Researcher: Which surface of the target, acylphosphatase, does this 64-residue minibinder cover?

Target sequence: MVCHYLVKGRVQGVGFRWFVHREASAIGLHGWVRNTDDGEVEVVAAGEAEDLAELKEALRKGSRGSRVDAVVEHELVESEGEGLGPFQIEGAW

Starting binder: QQMTMEDFERMFAAFLKEQSEQFERLRQGGEGAEEEMREVAEEFLLTLEYMARMREEIRAREAQ

Backbone model:
Amino acid sequence: MVCHYLVKGRVQGVGFRWFVHREASAIGLHGWVRNTDDGEVEVVAAGEAEDLAELKEALRKGSRGSRVDAVVEHELVESEGEGLGPFQIEGAW
Amino acid sequence: QQMTMEDFERMFAAFLKEQSEQFERLRQGGEGAEEEMREVAEEFLLTLEYMARMREEIRAREAQ
């Protein structure tokens, strides 16, 4: 199962991508996290449905010092999870 | 693609820059920011611990 998450709120510049990397890796998910140009955080994760649900709850709670206003979830087709490796931080620094 | 030590060092520098900017914003936020400052500091320390373990894993891998 593969999901796309868009995390809205005060989620950039607060260590949120490292928080996501830590949580997703501990759960055992494949995928990536990145900052968007709009001040949001984008996540793509692949794994079992219950593991993805655990990640979603972690995203909703957020790291200390962040403020998560919304988590927009979309299920992706299985082929979009092909080639995803161990969870990574992607994009511009 | 596995993270190299060079990748790690680049990400660590970016993380420190982001955290410095966050702490500066909170410092300028006045008395009401003290609780948030503590929470941010706790998260920073947790992240540093996680990064230290990841660095050792990368170092061990590249030494093989």
């Amino acid at each position: 199962m593969v999901c796309h998450y868009l995390v809205k709120g005060r989620v950039q510049g607060v260590g949120f991508r490292w928080f996501v990397h830590r949580e997703a890796s501990a759960i055992g998910l494949h995928g990536w996290v990145r900052n968007t140009d709009d001040g949001e955080v984008e996540v793509v994760a692949a794994g079992e449905a219950e593991d993805l649900a655990e990640l979603k709850e972690a995203l909703r709670k957020g790291s200390r010092g962040s403020r998560v206003d919304a988590v927009v979830e979309h299920e992706l087709v299985e082929s979009e999870g092909e080639g995803l490796g161990p969870f990574q931080i992607e994009g511009a620094w | 693609q596995q993270m190299t030590m060079e990748d790690f060092e680049r990400m660590f520098a970016a993380f420190l820059k982001e955290q410095s900017e966050q702490f500066e914003r909170l410092r300028q936020g006045g008395e009401g920011a003290e609780e948030e400052m503590r929470e941010v500091a706790e998260e920073f320390l947790l992240t540093l611990e996680y990064m230290a373990r990841m660095r050792e894993e990368i170092r061990a891998r590249e030494a093989q």

Modeller: Its two helices cover a target helix bearing aromatic and basic side chains, along with nearby loops. All structures and binding effects here are computed predictions, not laboratory measurements.

Researcher: What do E43K and M54R, in the binder's second helix, do?

Modeller: The mutant ranks worse than the start, with no reliable pose. Originally, Glu43 forms a salt bridge with target Arg22, and Met54 rests against target Trp18 and His21. Lysine may repel the arginine, but neither substitution is isolated.

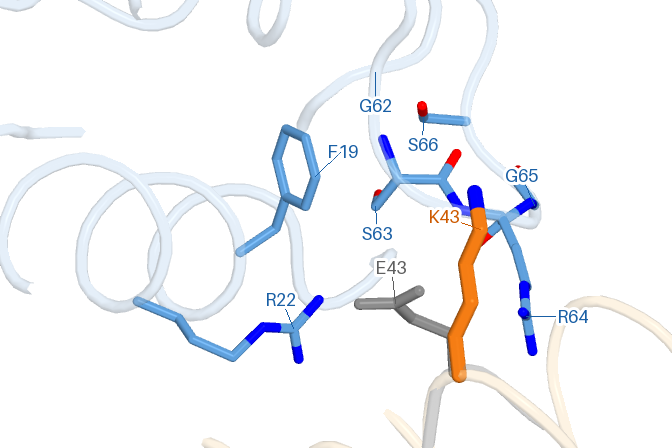
E43K overlaid on the earlier pose near target Arg22 and Arg64, with the old side chain gray, the new orange and target residues blue. Here and below, any dashes link polar atoms that lie close in one sampled model; the description keeps to bonds found in a majority of the models.

Researcher: And E43A with Y50I, on that helix?

Modeller: This also ranks worse, and its placement is uncertain. Alanine cannot keep the salt bridge, while isoleucine lacks the Tyr50 ring that covers target Trp18, His21 and Arg22. Either loss could matter.

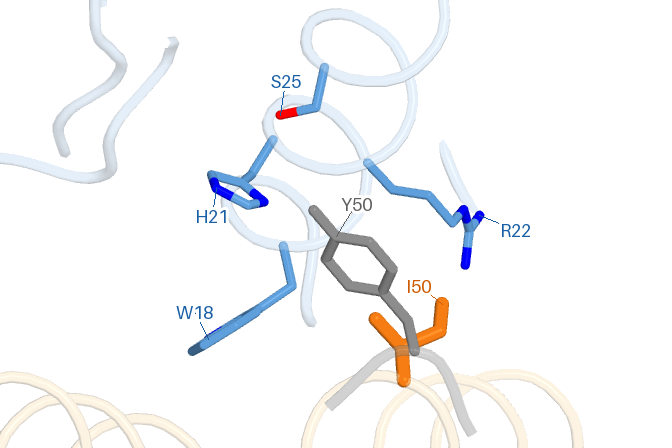
Y50I beside target Trp18, His21 and Arg22.

Researcher: What about M3H, near the N-terminus, with E42D and E43F?

Modeller: It ranks level with the start. Positions 42 and 43 lose their salt bridges to target Arg64 and Arg22, respectively. Perhaps in compensation, Phe43 meets target Gly15 and Phe19, and previously unengaged position 3 hydrogen-bonds to the backbone of target Ile89.

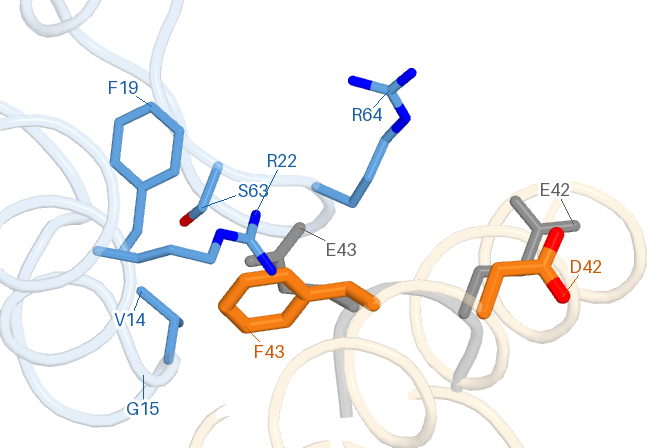
E43F and E42D near target Phe19, Arg22 and Arg64.

Researcher: How does Q28A, in the first helix, fare?

Modeller: The ranking hardly moves. Neither glutamine nor alanine has a lasting target contact there.

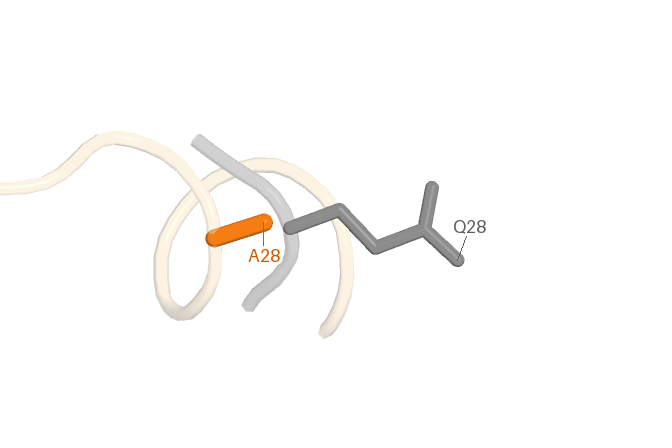
Q28A, with no target residue close enough to draw.

Researcher: Suppose A14R, F15A and E39D come together.

Modeller: They rank worse, without a dependable pose. In the start, Ala14 touches target Trp93, Phe15 leans on target Trp18, and Glu39 grazes target Arg64. Crowding at 14 or lost aromatic packing at 15 could be responsible.

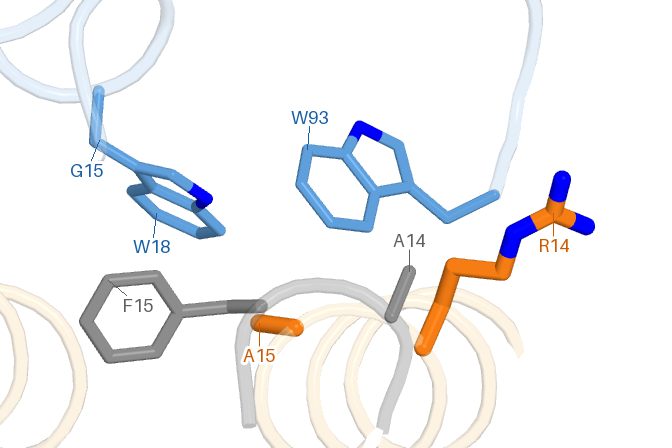
F15A and A14R near target Trp18 and Trp93.

Researcher: What happens with E18K and Q19G, in the first helix?

Modeller: The pair ranks worse and cannot be placed confidently. Lysine cannot replace Glu18 in its salt bridge to target Arg17. Gln19 only brushes the target loop around Val14, though glycine might loosen the binder's helix.

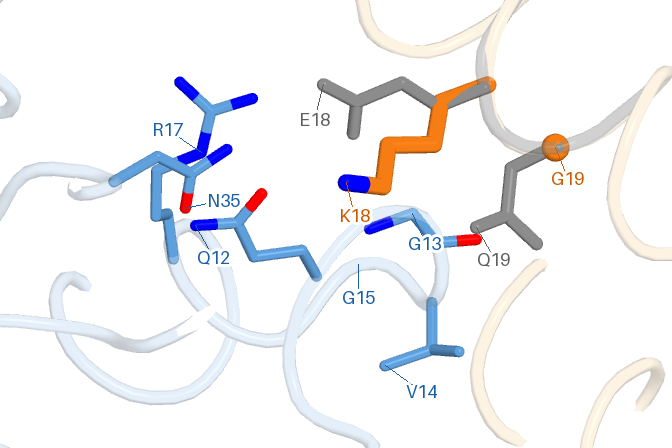
E18K and Q19G overlaid on the earlier pose near target Val14 and Arg17.

Researcher: And E18R alone?

Modeller: It ranks worse than the start, again with an uncertain pose. This isolates position 18, suggesting that target Arg17 needs an opposite charge facing it.

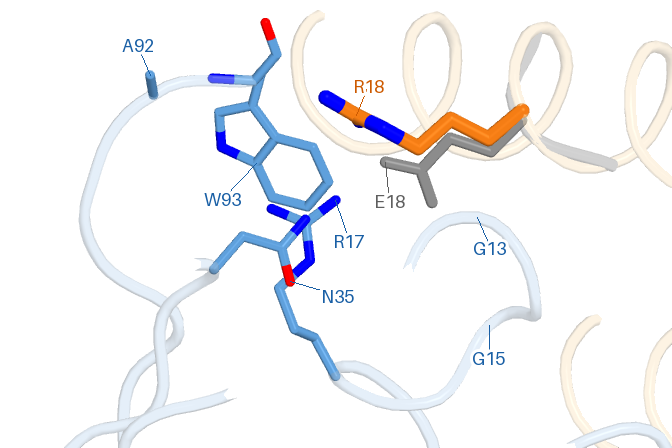
E18R overlaid on the earlier pose near target Gly15 and Arg17.

Researcher: What of Q22F and T47L, one on each helix?

Modeller: They rank about the same as the start. Phe22 meets target Val14 as glutamine does. Leu47 keeps threonine's contact with target Trp18 and adds target Gly15 and Phe19, so extra hydrophobic contact need not help.

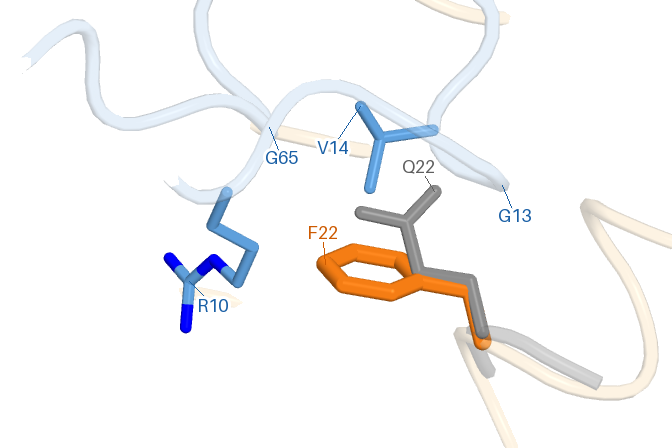
Q22F near target Val14 and Gly65.

Researcher: How about E42D with L46Y, in the second helix?

Modeller: The ranking is essentially unchanged. Beforehand, Glu42 pairs with target Arg64, and Leu46 skims target Arg22 and Arg64. The mutant's pose is too uncertain for contacts to explain the tie.

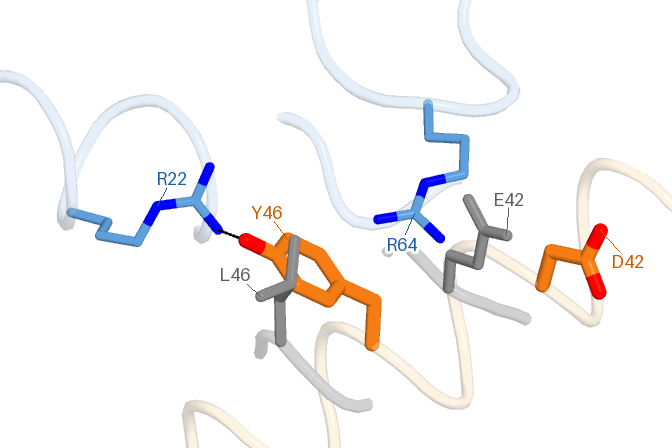
L46Y and E42D beside target Arg22 and Arg64.

Researcher: What do M11Q and Y50F do, one per helix?

Modeller: This mutant ranks better and becomes the best design so far. Met11 lies against target Trp18, Ile89 and Trp93; Gln11 keeps the first contact and hydrogen-bonds to the last. Phe50 gives up tyrosine's hydrogen bond to target His21 but retains its packing and adds target Ser25. The hydroxyl seems dispensable, though neither substitution can take sole credit.

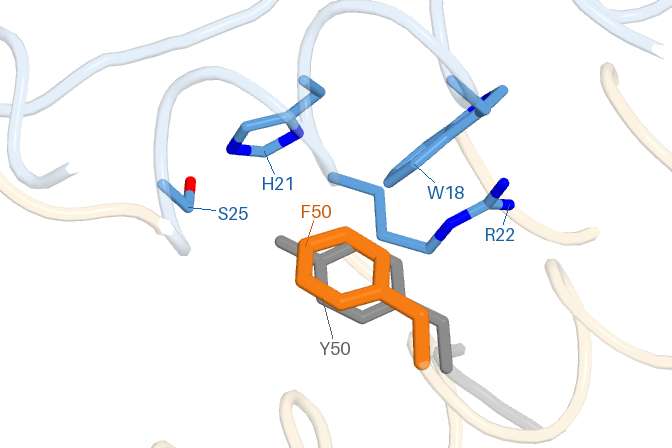
Y50F among target Trp18, His21, Arg22 and Ser25.

Researcher: On that design, what about Q11V and Q22Y?

Modeller: They rank about equal to it and are not kept. Val11 trades the hydrogen bond to target Trp93 for packing, and Tyr22 bonds to the backbone of target Gly65. Target Trp18 gains contacts with the binder's first helix and loses others with the second, which may balance out.

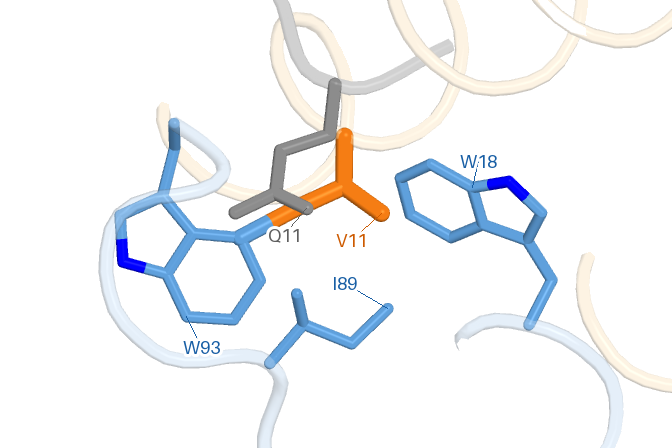
Q11V near target Trp18, Ile89 and Trp93.

Researcher: And G29Q, in the loop between the helices?

Modeller: There is no real change in rank. Neither residue engages the target steadily.

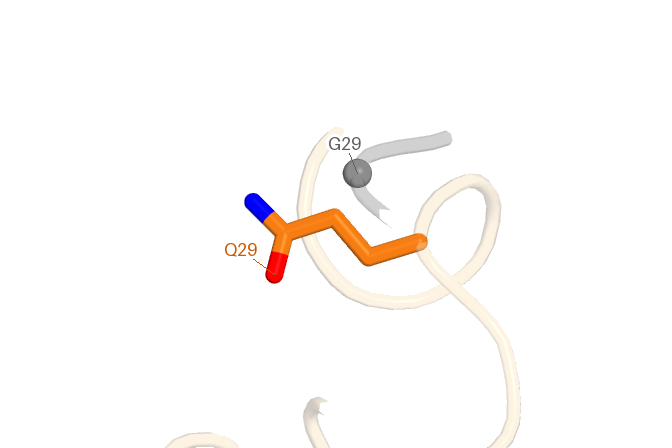
G29Q, with no target residue within drawing range.

Researcher: What does E18K do by itself?

Modeller: It ranks far worse, with no trustworthy pose. In the best design so far, Glu18 touches target Gly13, hydrogen-bonds to the backbone of target Gly15 and pairs with target Arg17. Lysine and arginine each fare badly at 18, which points to charge repulsion.

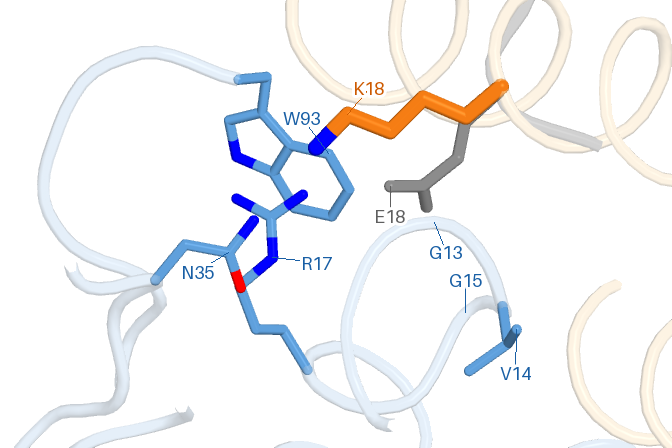
E18K overlaid on the earlier pose near target Gly13, Gly15 and Arg17.

Researcher: How do F12K and L45R fare, one on each helix?

Modeller: They rank better, and both are carried forward. Neither position holds a steady target contact before or after, so direct contacts don't explain it. Binder Glu43 does gain a salt bridge to target Arg64, possibly an indirect effect.

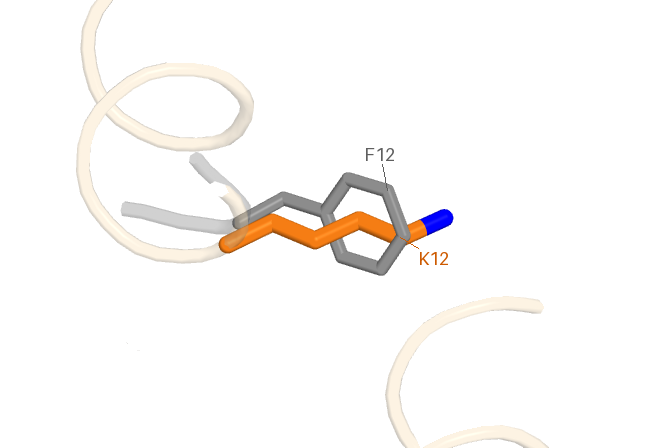
F12K, with no target residue near enough to show.

Researcher: What about Q19M, Q22L and T47N?

Modeller: Together they rank better, giving a new best design so far. Position 19 still only grazes the target. Leu22 stays against target Val14 but loses glutamine's hydrogen bond to the target Gly65 backbone. Asn47, like threonine, touches target Trp18 and hydrogen-bonds to target Arg22. These contacts leave the gain unexplained.

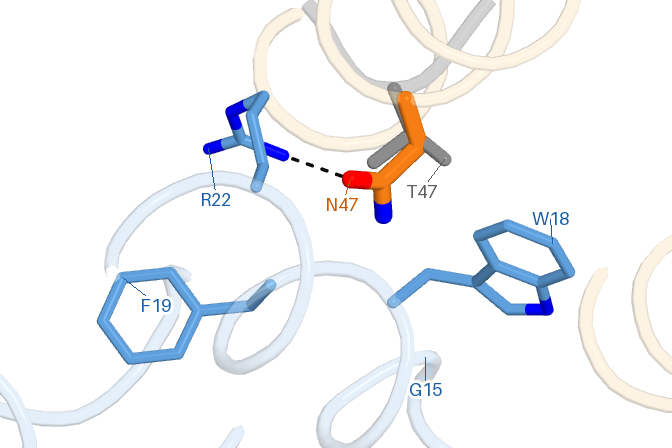
T47N near target Trp18 and Arg22.

Researcher: And M54L, farther along the second helix?

Modeller: It ranks better and is kept. Methionine touches target Trp18 and His21, leucine only the tryptophan, and the backbone of binder Met3 gains a hydrogen bond to target Gln88. The less flexible leucine may fit the ring more neatly.

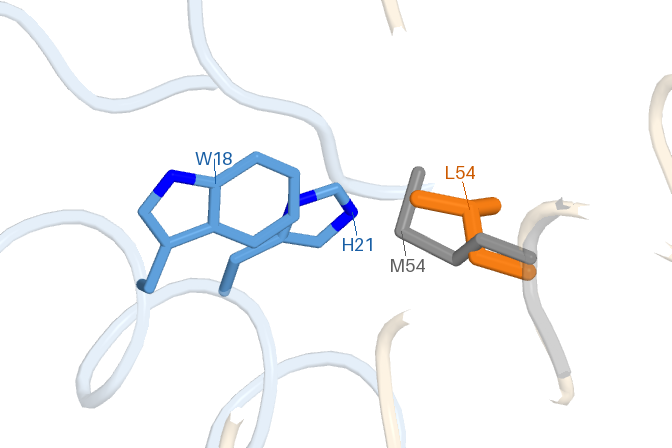
M54L beside target Trp18 and His21.

Researcher: What happens with F8W, E18R and R25K, all in the first helix?

Modeller: That mutant ranks far worse, and its position is unresolved. Beforehand, Phe8 rests on target Trp18, Glu18 pairs with target Arg17, and Arg25 just reaches target Gly13. Charge reversal is the likeliest cause, since E18R alone ranks worse, but the others may contribute.

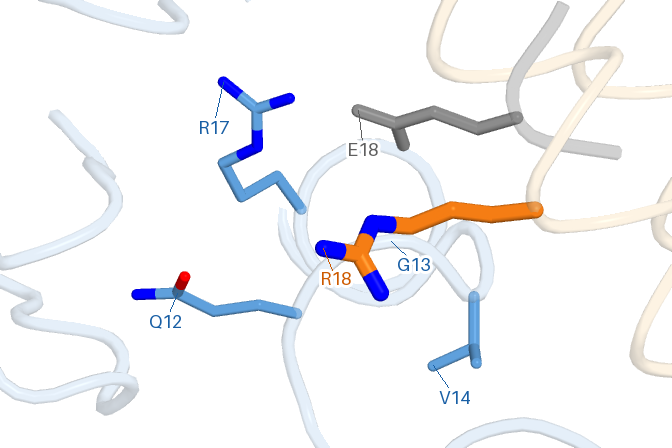
E18R near target Gly13 and Arg17.

Researcher: How does N47M do?

Modeller: It ranks worse than the best design so far. Methionine lies against target Trp18, Phe19 and Arg22 but loses asparagine's hydrogen bond to that arginine. Binder Arg25 also comes near the like-charged target Arg10. Either could hurt, although the earlier tie involving T47L suggests a polar side chain is not always required.

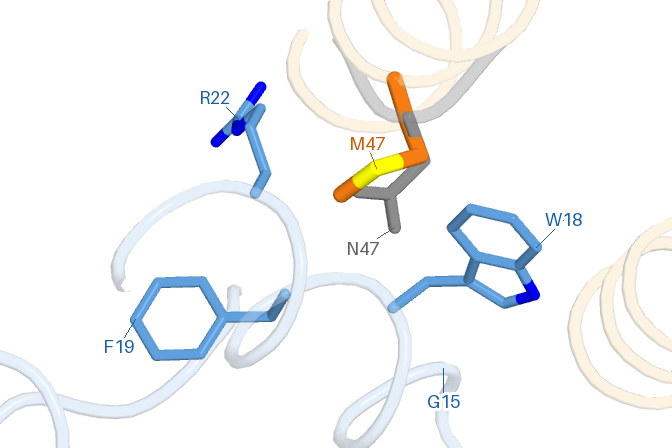
N47M among target Trp18, Phe19 and Arg22.

Researcher: And R10E, in the binder's first helix, with F50E?

Modeller: The pair ranks far worse. Binder position 10 has no stable contact either way. Glu50 hydrogen-bonds to target His21 but loses phenylalanine's contacts with target Trp18 and Ser25, and binder Gln11 also leaves that tryptophan. Losing the ring is the probable cause, though it is not isolated.

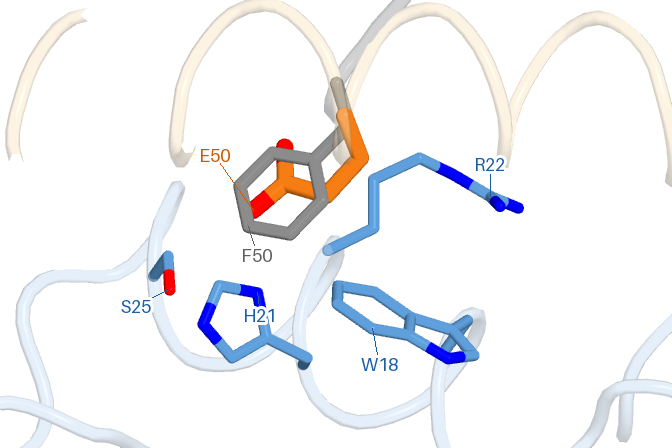
F50E near target Trp18, His21, Arg22 and Ser25.

Researcher: Which design is best overall?

Modeller: The one carrying M11Q, F12K, Q19M, Q22L, L45R, T47N, Y50F and M54L. It ranks far better than the start, and its interface is predicted with confidence.

Final sequence: QQMTMEDFERQKAAFLKEMSELFERLRQGGEGAEEEMREVAEEFRLNLEFMARLREEIRAREAQ

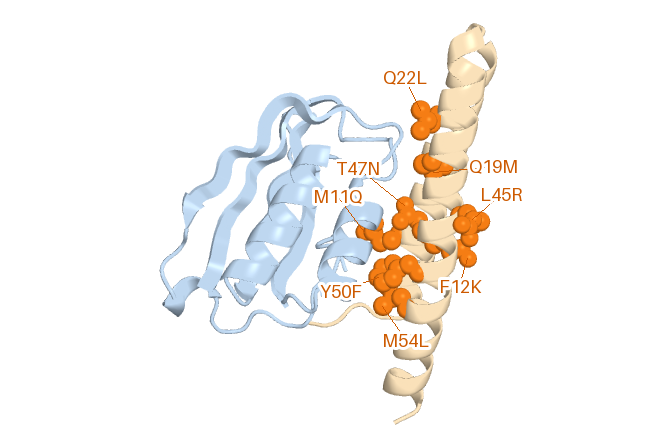
The final complex, with the target pale blue, the binder pale orange and side chains that differ from the start as orange spheres.

Researcher: So what does this target want from a binder?

Modeller: The predictions favor a largely hydrophobic cradle around target Trp18, formed by binder Phe8, Phe15, Phe50, Met51 and Leu54 and edged by polar Gln11 and Asn47. They prefer leucine to methionine at 54, asparagine to methionine at 47, and apparently an aromatic ring at 50. Binder position 22, against target Val14, tolerates several side chains.

Around that core, they favor acids facing the target's arginines. The clearest case is binder Glu18 opposite target Arg17. Binder Glu43 suits target Arg22, though one mutant with phenylalanine there holds its rank. Above all, they disfavor a positive charge at binder position 18 and, less certainly, removing the rings at 15 and 50.